# A nanobody against a Bacillus cereus group glutaredoxin

Our target, a glutaredoxin family protein from the Bacillus cereus group: MQQEVILYGSDTCHYCVLGKKWLQDNNINYTMKDLTEQKYQEEFNQFQANGIPLFIIKNLDNQTVQRIVGFNRERLEKAFTL

Our starting binder, a nanobody of 118 residues: QVQLVESGGGLVQAGGSLRLSCAASRSTLSDYSIGWYRQAPGKQRELVADIETDGRTYYADSVKGRFTIARDNAKNTAYLQMNSLKPEDTAVYYCNAARQYSFGKSLWGQGTQVTVSS

Numbering runs sequentially along each chain, with no antibody scheme. Every structure and outcome here is a prediction, with no measured affinity behind it.

On the target, the site takes in helical residues H14, Y15, V17, L18, K21 and R73, the V69–F71 stretch, and a patch made of F44, N50 and G51. The nanobody meets it with all three CDR loops and some framework. Each candidate is built on the best design so far and compared with it.

## CDR2 and CDR3 at the edges of the site

We begin with Y101Q. Given this change, the model would expect diminished binding. The binder's Y101, in CDR3, rests against target V69, while glutamine finds no lasting partner. A flexible polar chain is probably a poor substitute for a ring beside valine, so we keep the starting design.

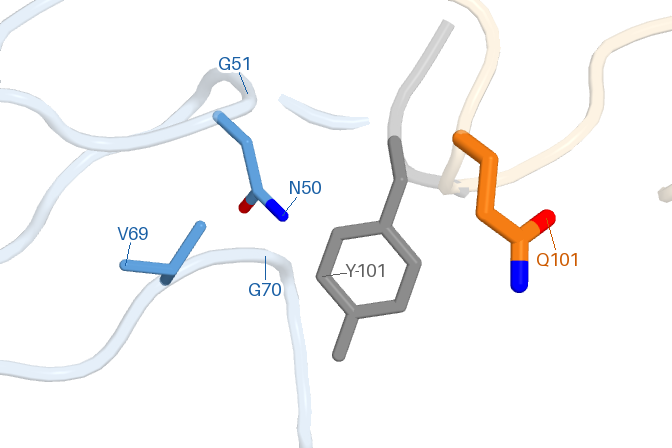
Y101Q near target N50, G51, V69 and G70, with the old side chain gray, the new one orange and target residues blue. Here and below, any dashes link polar atoms that lie close in one sampled model; the text follows the consensus of the predictions, so the two can differ.

Next comes Y58I/Y101F. Put simply, the pair is predicted to make this binder stick more tightly. In CDR2, Y58 lay against target K21; isoleucine also reaches L18, F71 and R73, plausibly a better fit to the nonpolar surface there. F101 keeps the contact with V69. In the framework, D61 gains a salt bridge to target K21 and L47 leaves target H14, while D61 and K64 come near like charges, target D25 and K21 respectively. We cannot divide the credit, and both changes go forward.

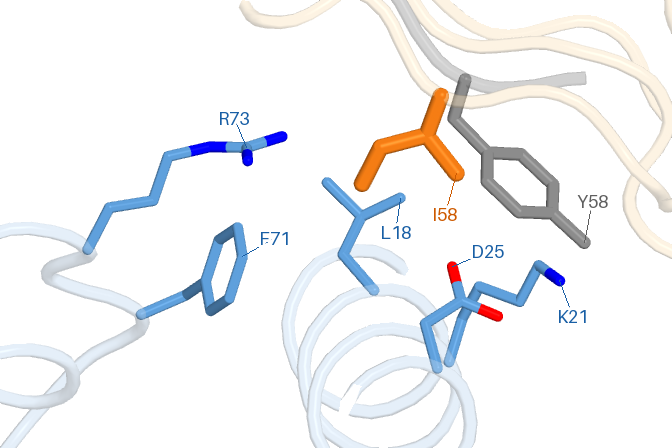
Y58I with target L18, K21, D25, F71 and R73.

For S33N/D50T, the predicted call is far worse. The binder's S33, in CDR1, sat against target Y15, and its D50, in CDR2, hydrogen-bonded to target H14 while touching L18. The model can no longer place the binder reliably, so we have no new contacts to read. Losing the acid beside the histidine is one possible cause.

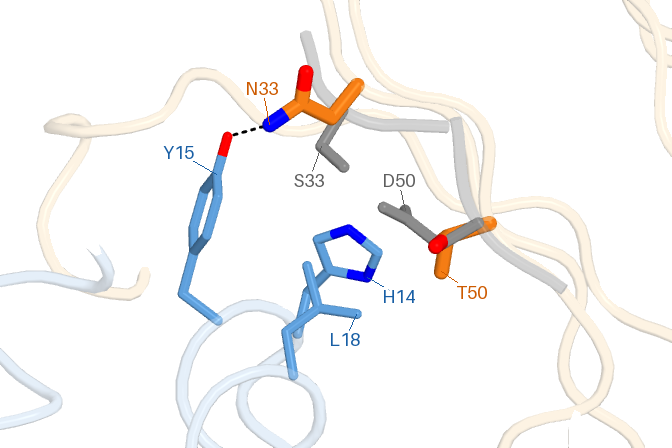
S33N/D50T with target H14, Y15 and L18.

Given I58L/S106L, the model would expect greatly diminished binding. The binder's I58 was settled against target L18, K21, F71 and R73, while S106 in CDR3 only grazed H14. Now the docking is uncertain. Leucine branches differently from isoleucine and is bulkier than serine, so either change could spoil the fit.

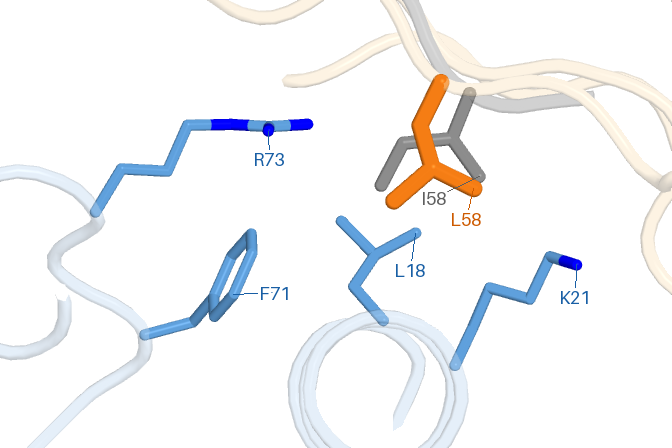
I58L with target L18, K21, F71 and R73.

Now F103W, which is predicted to make the binder hold on more tightly. Both rings at this CDR3 position lie against target F44, N50 and G51. The partners are the same, so I infer that the broader indole covers them more fully. W103 joins the best design so far.

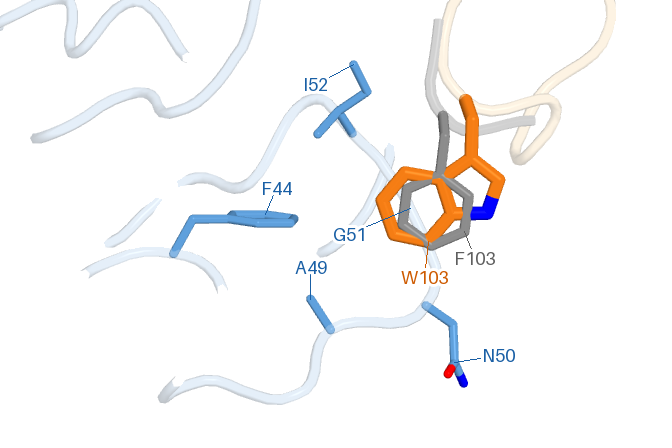
F103W with target F44, A49, N50, G51 and I52.

## Around target H14 and Y15

For D50L/T57A, the computed call is far worse. The binder's L50 touches target H14, V17 and L18, but cannot make the aspartate's hydrogen bond to H14. At CDR2 position 57, a faint contact with target R73 disappears. Binder S33 picks up hydrogen bonds to H14, yet Y37 loses its own, and D61 loses its salt bridge to K21. Extra nonpolar contact apparently does not pay for the disturbed polar network.

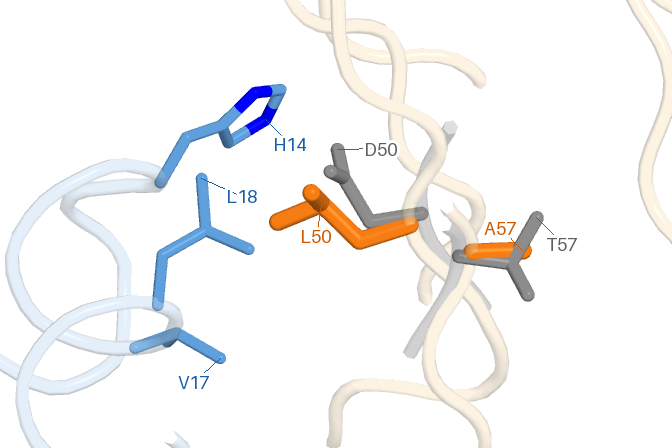
D50L/T57A with target H14, V17 and L18, the old binder overlaid on the new pose.

Given A98F/Q100T, we would expect much weaker binding, and the model settles on no dependable arrangement. In CDR3, A98 fitted against target H14 and Y15, while Q100 lay along Y15, G70 and F71 and hydrogen-bonded to the F71 backbone. Phenylalanine may be too large, threonine too short, or both.

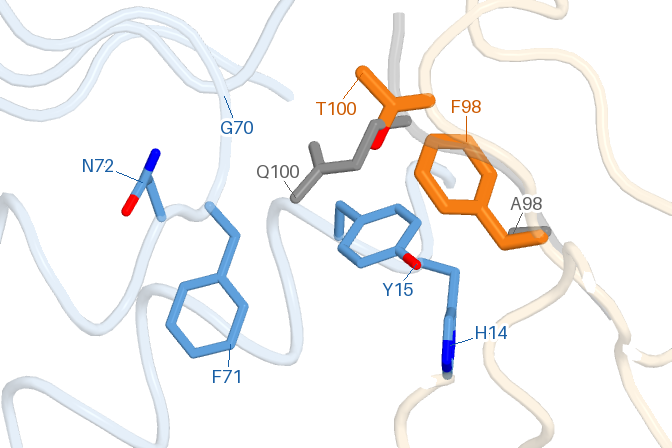
A98F/Q100T on the earlier pose, with target H14, Y15, G70, F71 and N72.

G35R/D50E is predicted to loosen the binder's grip greatly. G35, in CDR1, just brushed target H14, close to the bond from D50. Glutamate keeps the charge but adds length, and arginine puts a long chain where there was none. Crowding is plausible, though the resulting complex is too uncertain to show it.

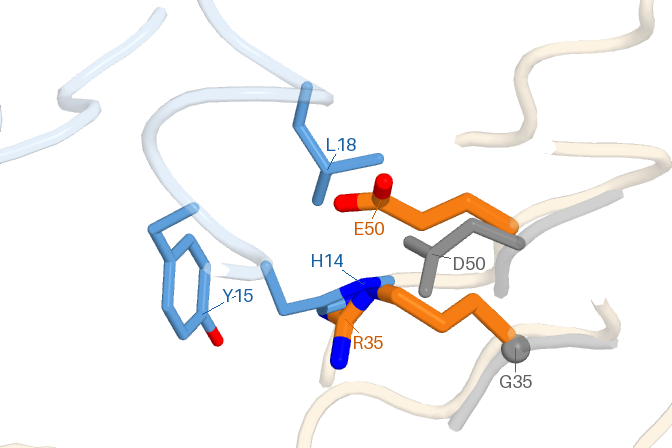
G35R/D50E on the earlier pose, with target H14, Y15 and L18.

With D50K/Y59L, the predicted call is far worse, again without a trustworthy placement. Lysine reverses the charge of the binder residue that bonded to target H14. Y59, in CDR2, hardly met target K21, but it could be supporting the nanobody's own structure.

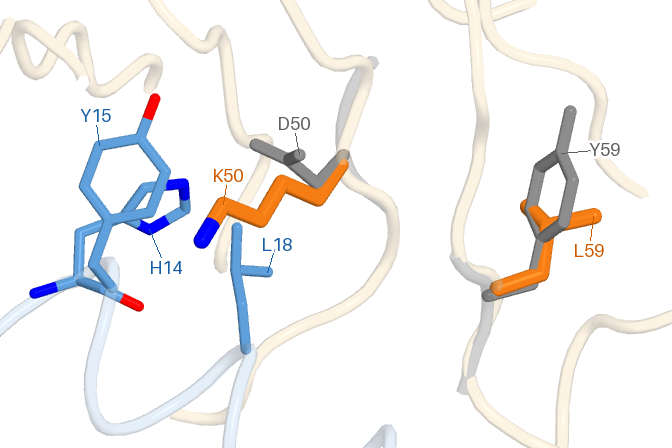
D50K/Y59L on the earlier pose, with target H14, Y15 and L18.

Given A98N, the model would expect diminished binding. Like alanine, asparagine sits against target H14 and Y15, and it adds a hydrogen bond to H14 and a backbone one to Y15. Meanwhile, binder N96 loses touch with H14. New hydrogen bonds need not be a net gain: burying an amide in tight quarters may cost more than it returns. We keep alanine.

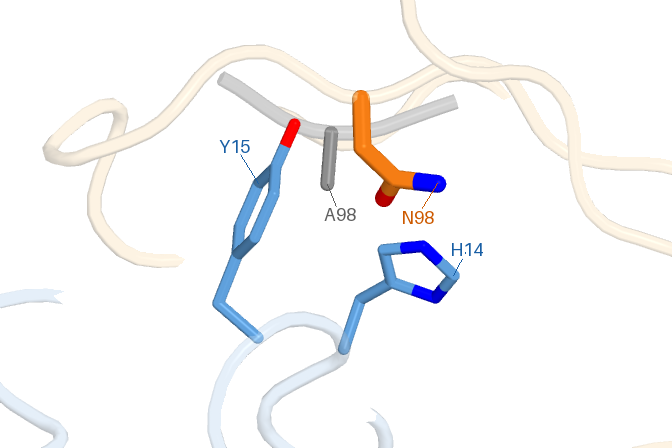
A98N with target H14 and Y15.

## Along the CDR3 loop

Put simply, R99W/G104N is predicted to make the binder stick far less tightly. Position 99 skims target Y15 before and after. G104 lightly touched target T12, C13 and I52, whereas asparagine grazes only I52. But look at the binder's unchanged Q100: it loses Y15, G70 and its bond to the F71 backbone. The changes seem to reshape the loop, perhaps because it needs glycine's flexibility.

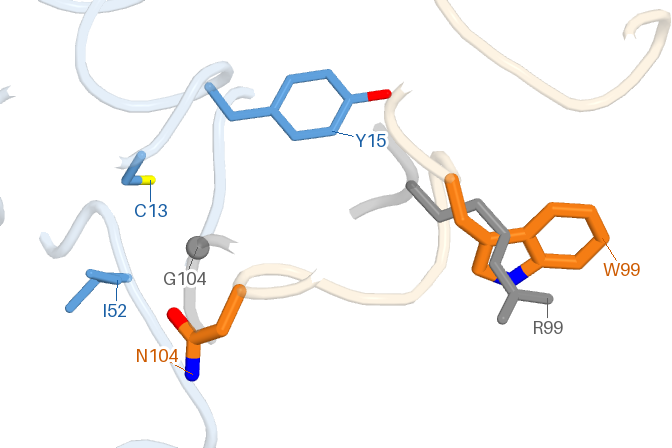
R99W/G104N with target C13, Y15 and I52.

For S33V/W103L, the computed call is far worse, and the binder's position is unresolved. Valine removes a hydroxyl beside target Y15, and leucine removes the ring covering target F44, N50 and G51. Losing that ring fits our earlier result with F103W, but valine may contribute too.

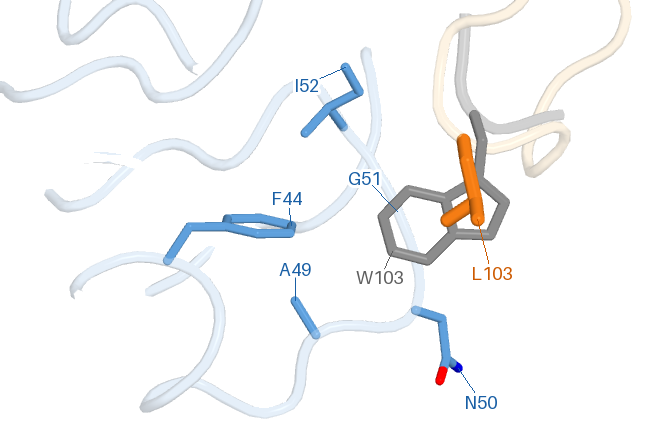
W103L with target F44, A49, N50, G51 and I52.

## CDR1 and its neighbours

Given G35N/R56S, the model would expect improved binding. Where glycine scarcely reached target H14, N35 presses against it and forms a hydrogen bond. In CDR2, R56 had a salt bridge to target E77 but also lay against the like-charged R73; serine gives up both. Binder E52 trades its salt bridge with R73 for contact and a hydrogen bond with Y15, the Y59 backbone bonds to K21, and N96 leaves H14. The gain could come from filling space beside H14, relieving repulsion, or both. We carry the pair forward.

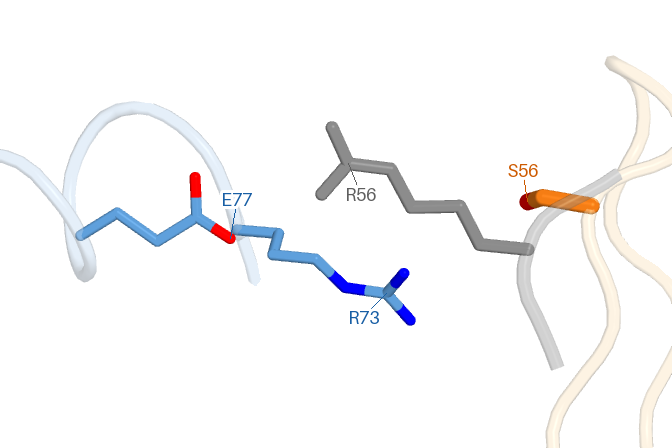
R56S with target R73 and E77.

S33R/N35K is predicted to weaken the hold greatly, leaving no convincing bound arrangement. The binder's S33 and N35 were compact partners for target Y15 and H14. Two long, positive side chains are probably hard to accommodate there.

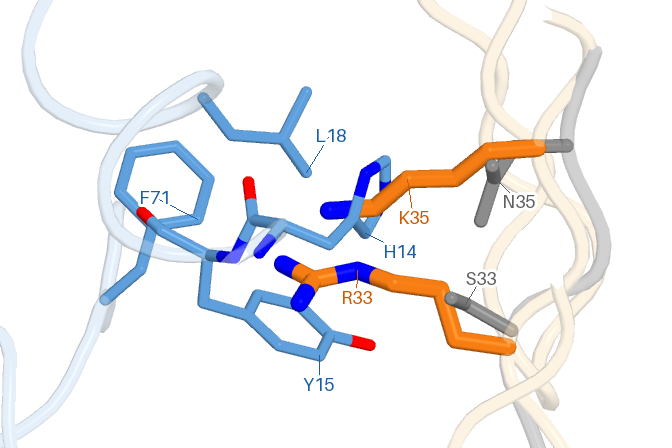
S33R/N35K on the earlier pose, with target H14, Y15, L18 and F71.

For S33Y/F101Y, the predicted call is far worse, and the model cannot dock the binder with assurance. F101 lay on target V69 and G70. Tyrosine at that position was compatible with the starting complex, so I suspect the new bulk at binder position 33, against target Y15, though this pair cannot prove it.

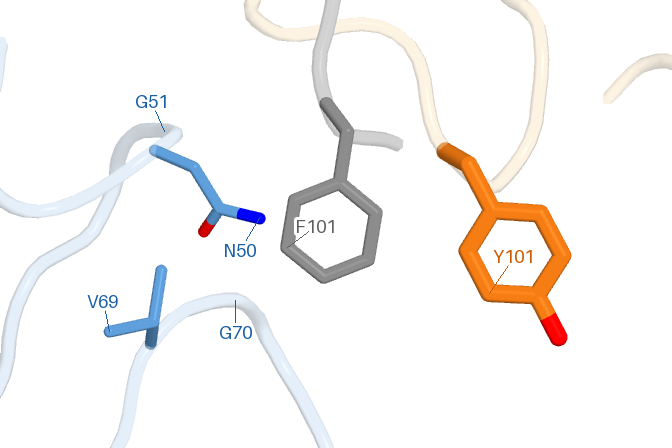
F101Y on the earlier pose, with target N50, G51, V69 and G70.

Given A98W, the model would expect greatly diminished binding. This change alone leaves the complex without a reliable geometry. Alanine's methyl group nestled against target H14 and Y15; together with the phenylalanine and asparagine candidates, this suggests there is little room for more.

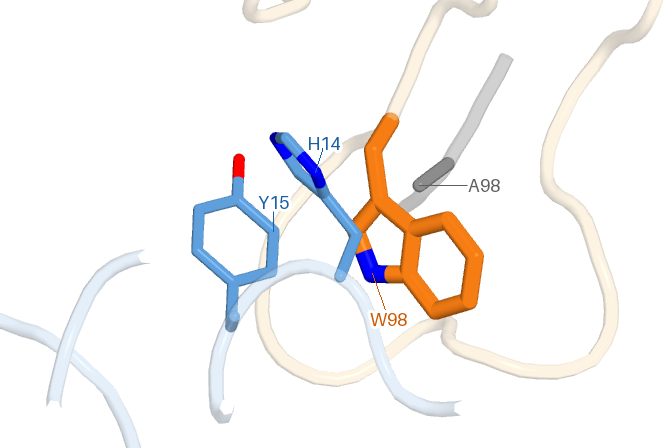
A98W with target H14 and Y15.

D50N/Y59H is predicted to make the binder stick much less tightly, with no clear placement. Asparagine keeps roughly the shape of D50 beside target H14 and L18 but drops the charge. Y59 bonded to target K21 through its backbone, which histidine could in principle also do. The charge may matter, but both changes remain suspects.

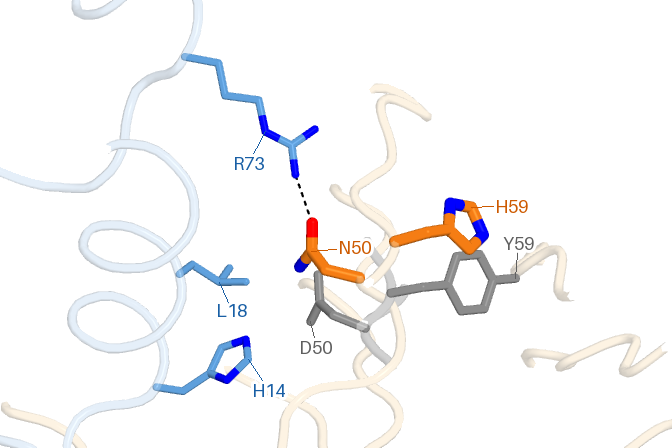
D50N/Y59H with target H14, L18 and R73.

## What this target wants

The best design overall carries G35N/R56S/Y58I/Y101F/F103W. It is predicted to bind far better than the starting design, and its interface is modelled with confidence.

Its sequence: QVQLVESGGGLVQAGGSLRLSCAASRSTLSDYSINWYRQAPGKQRELVADIETDGSTIYADSVKGRFTIARDNAKNTAYLQMNSLKPEDTAVYYCNAARQFSWGKSLWGQGTQVTVSS

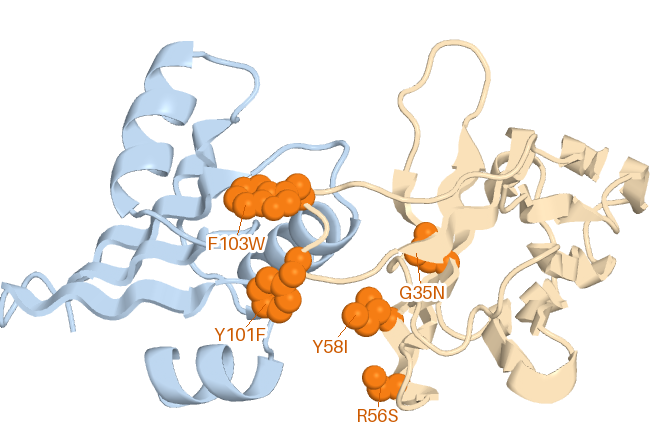
The final complex, with the target pale blue, the binder pale orange and side chains that differ from the start as orange spheres.

At the centre, the predictions favor hydrogen-bonding partners for target H14, supplied by binder N35, Y37 and D50. Beside target Y15, they favor a small S33 and A98, with E52 adding a hydrogen bond. Every candidate that replaces S33 or D50 fares far worse, although each carries a second change.

Farther out, they favor nonpolar cover: binder I58 against target L18 and K21, F101 on V69 and G70, and the broad W103 ring over F44, N50 and G51. Binder Q100 supplies a bond to the target's F71 backbone, and D61 a salt bridge to K21.

Finally, the predictions argue against bulk at binder positions 33 and 98, long positive chains at 35, glutamine at 101, and CDR3 changes that dislodge Q100. More tentatively, they favor keeping the binder's positive charge away from target R73.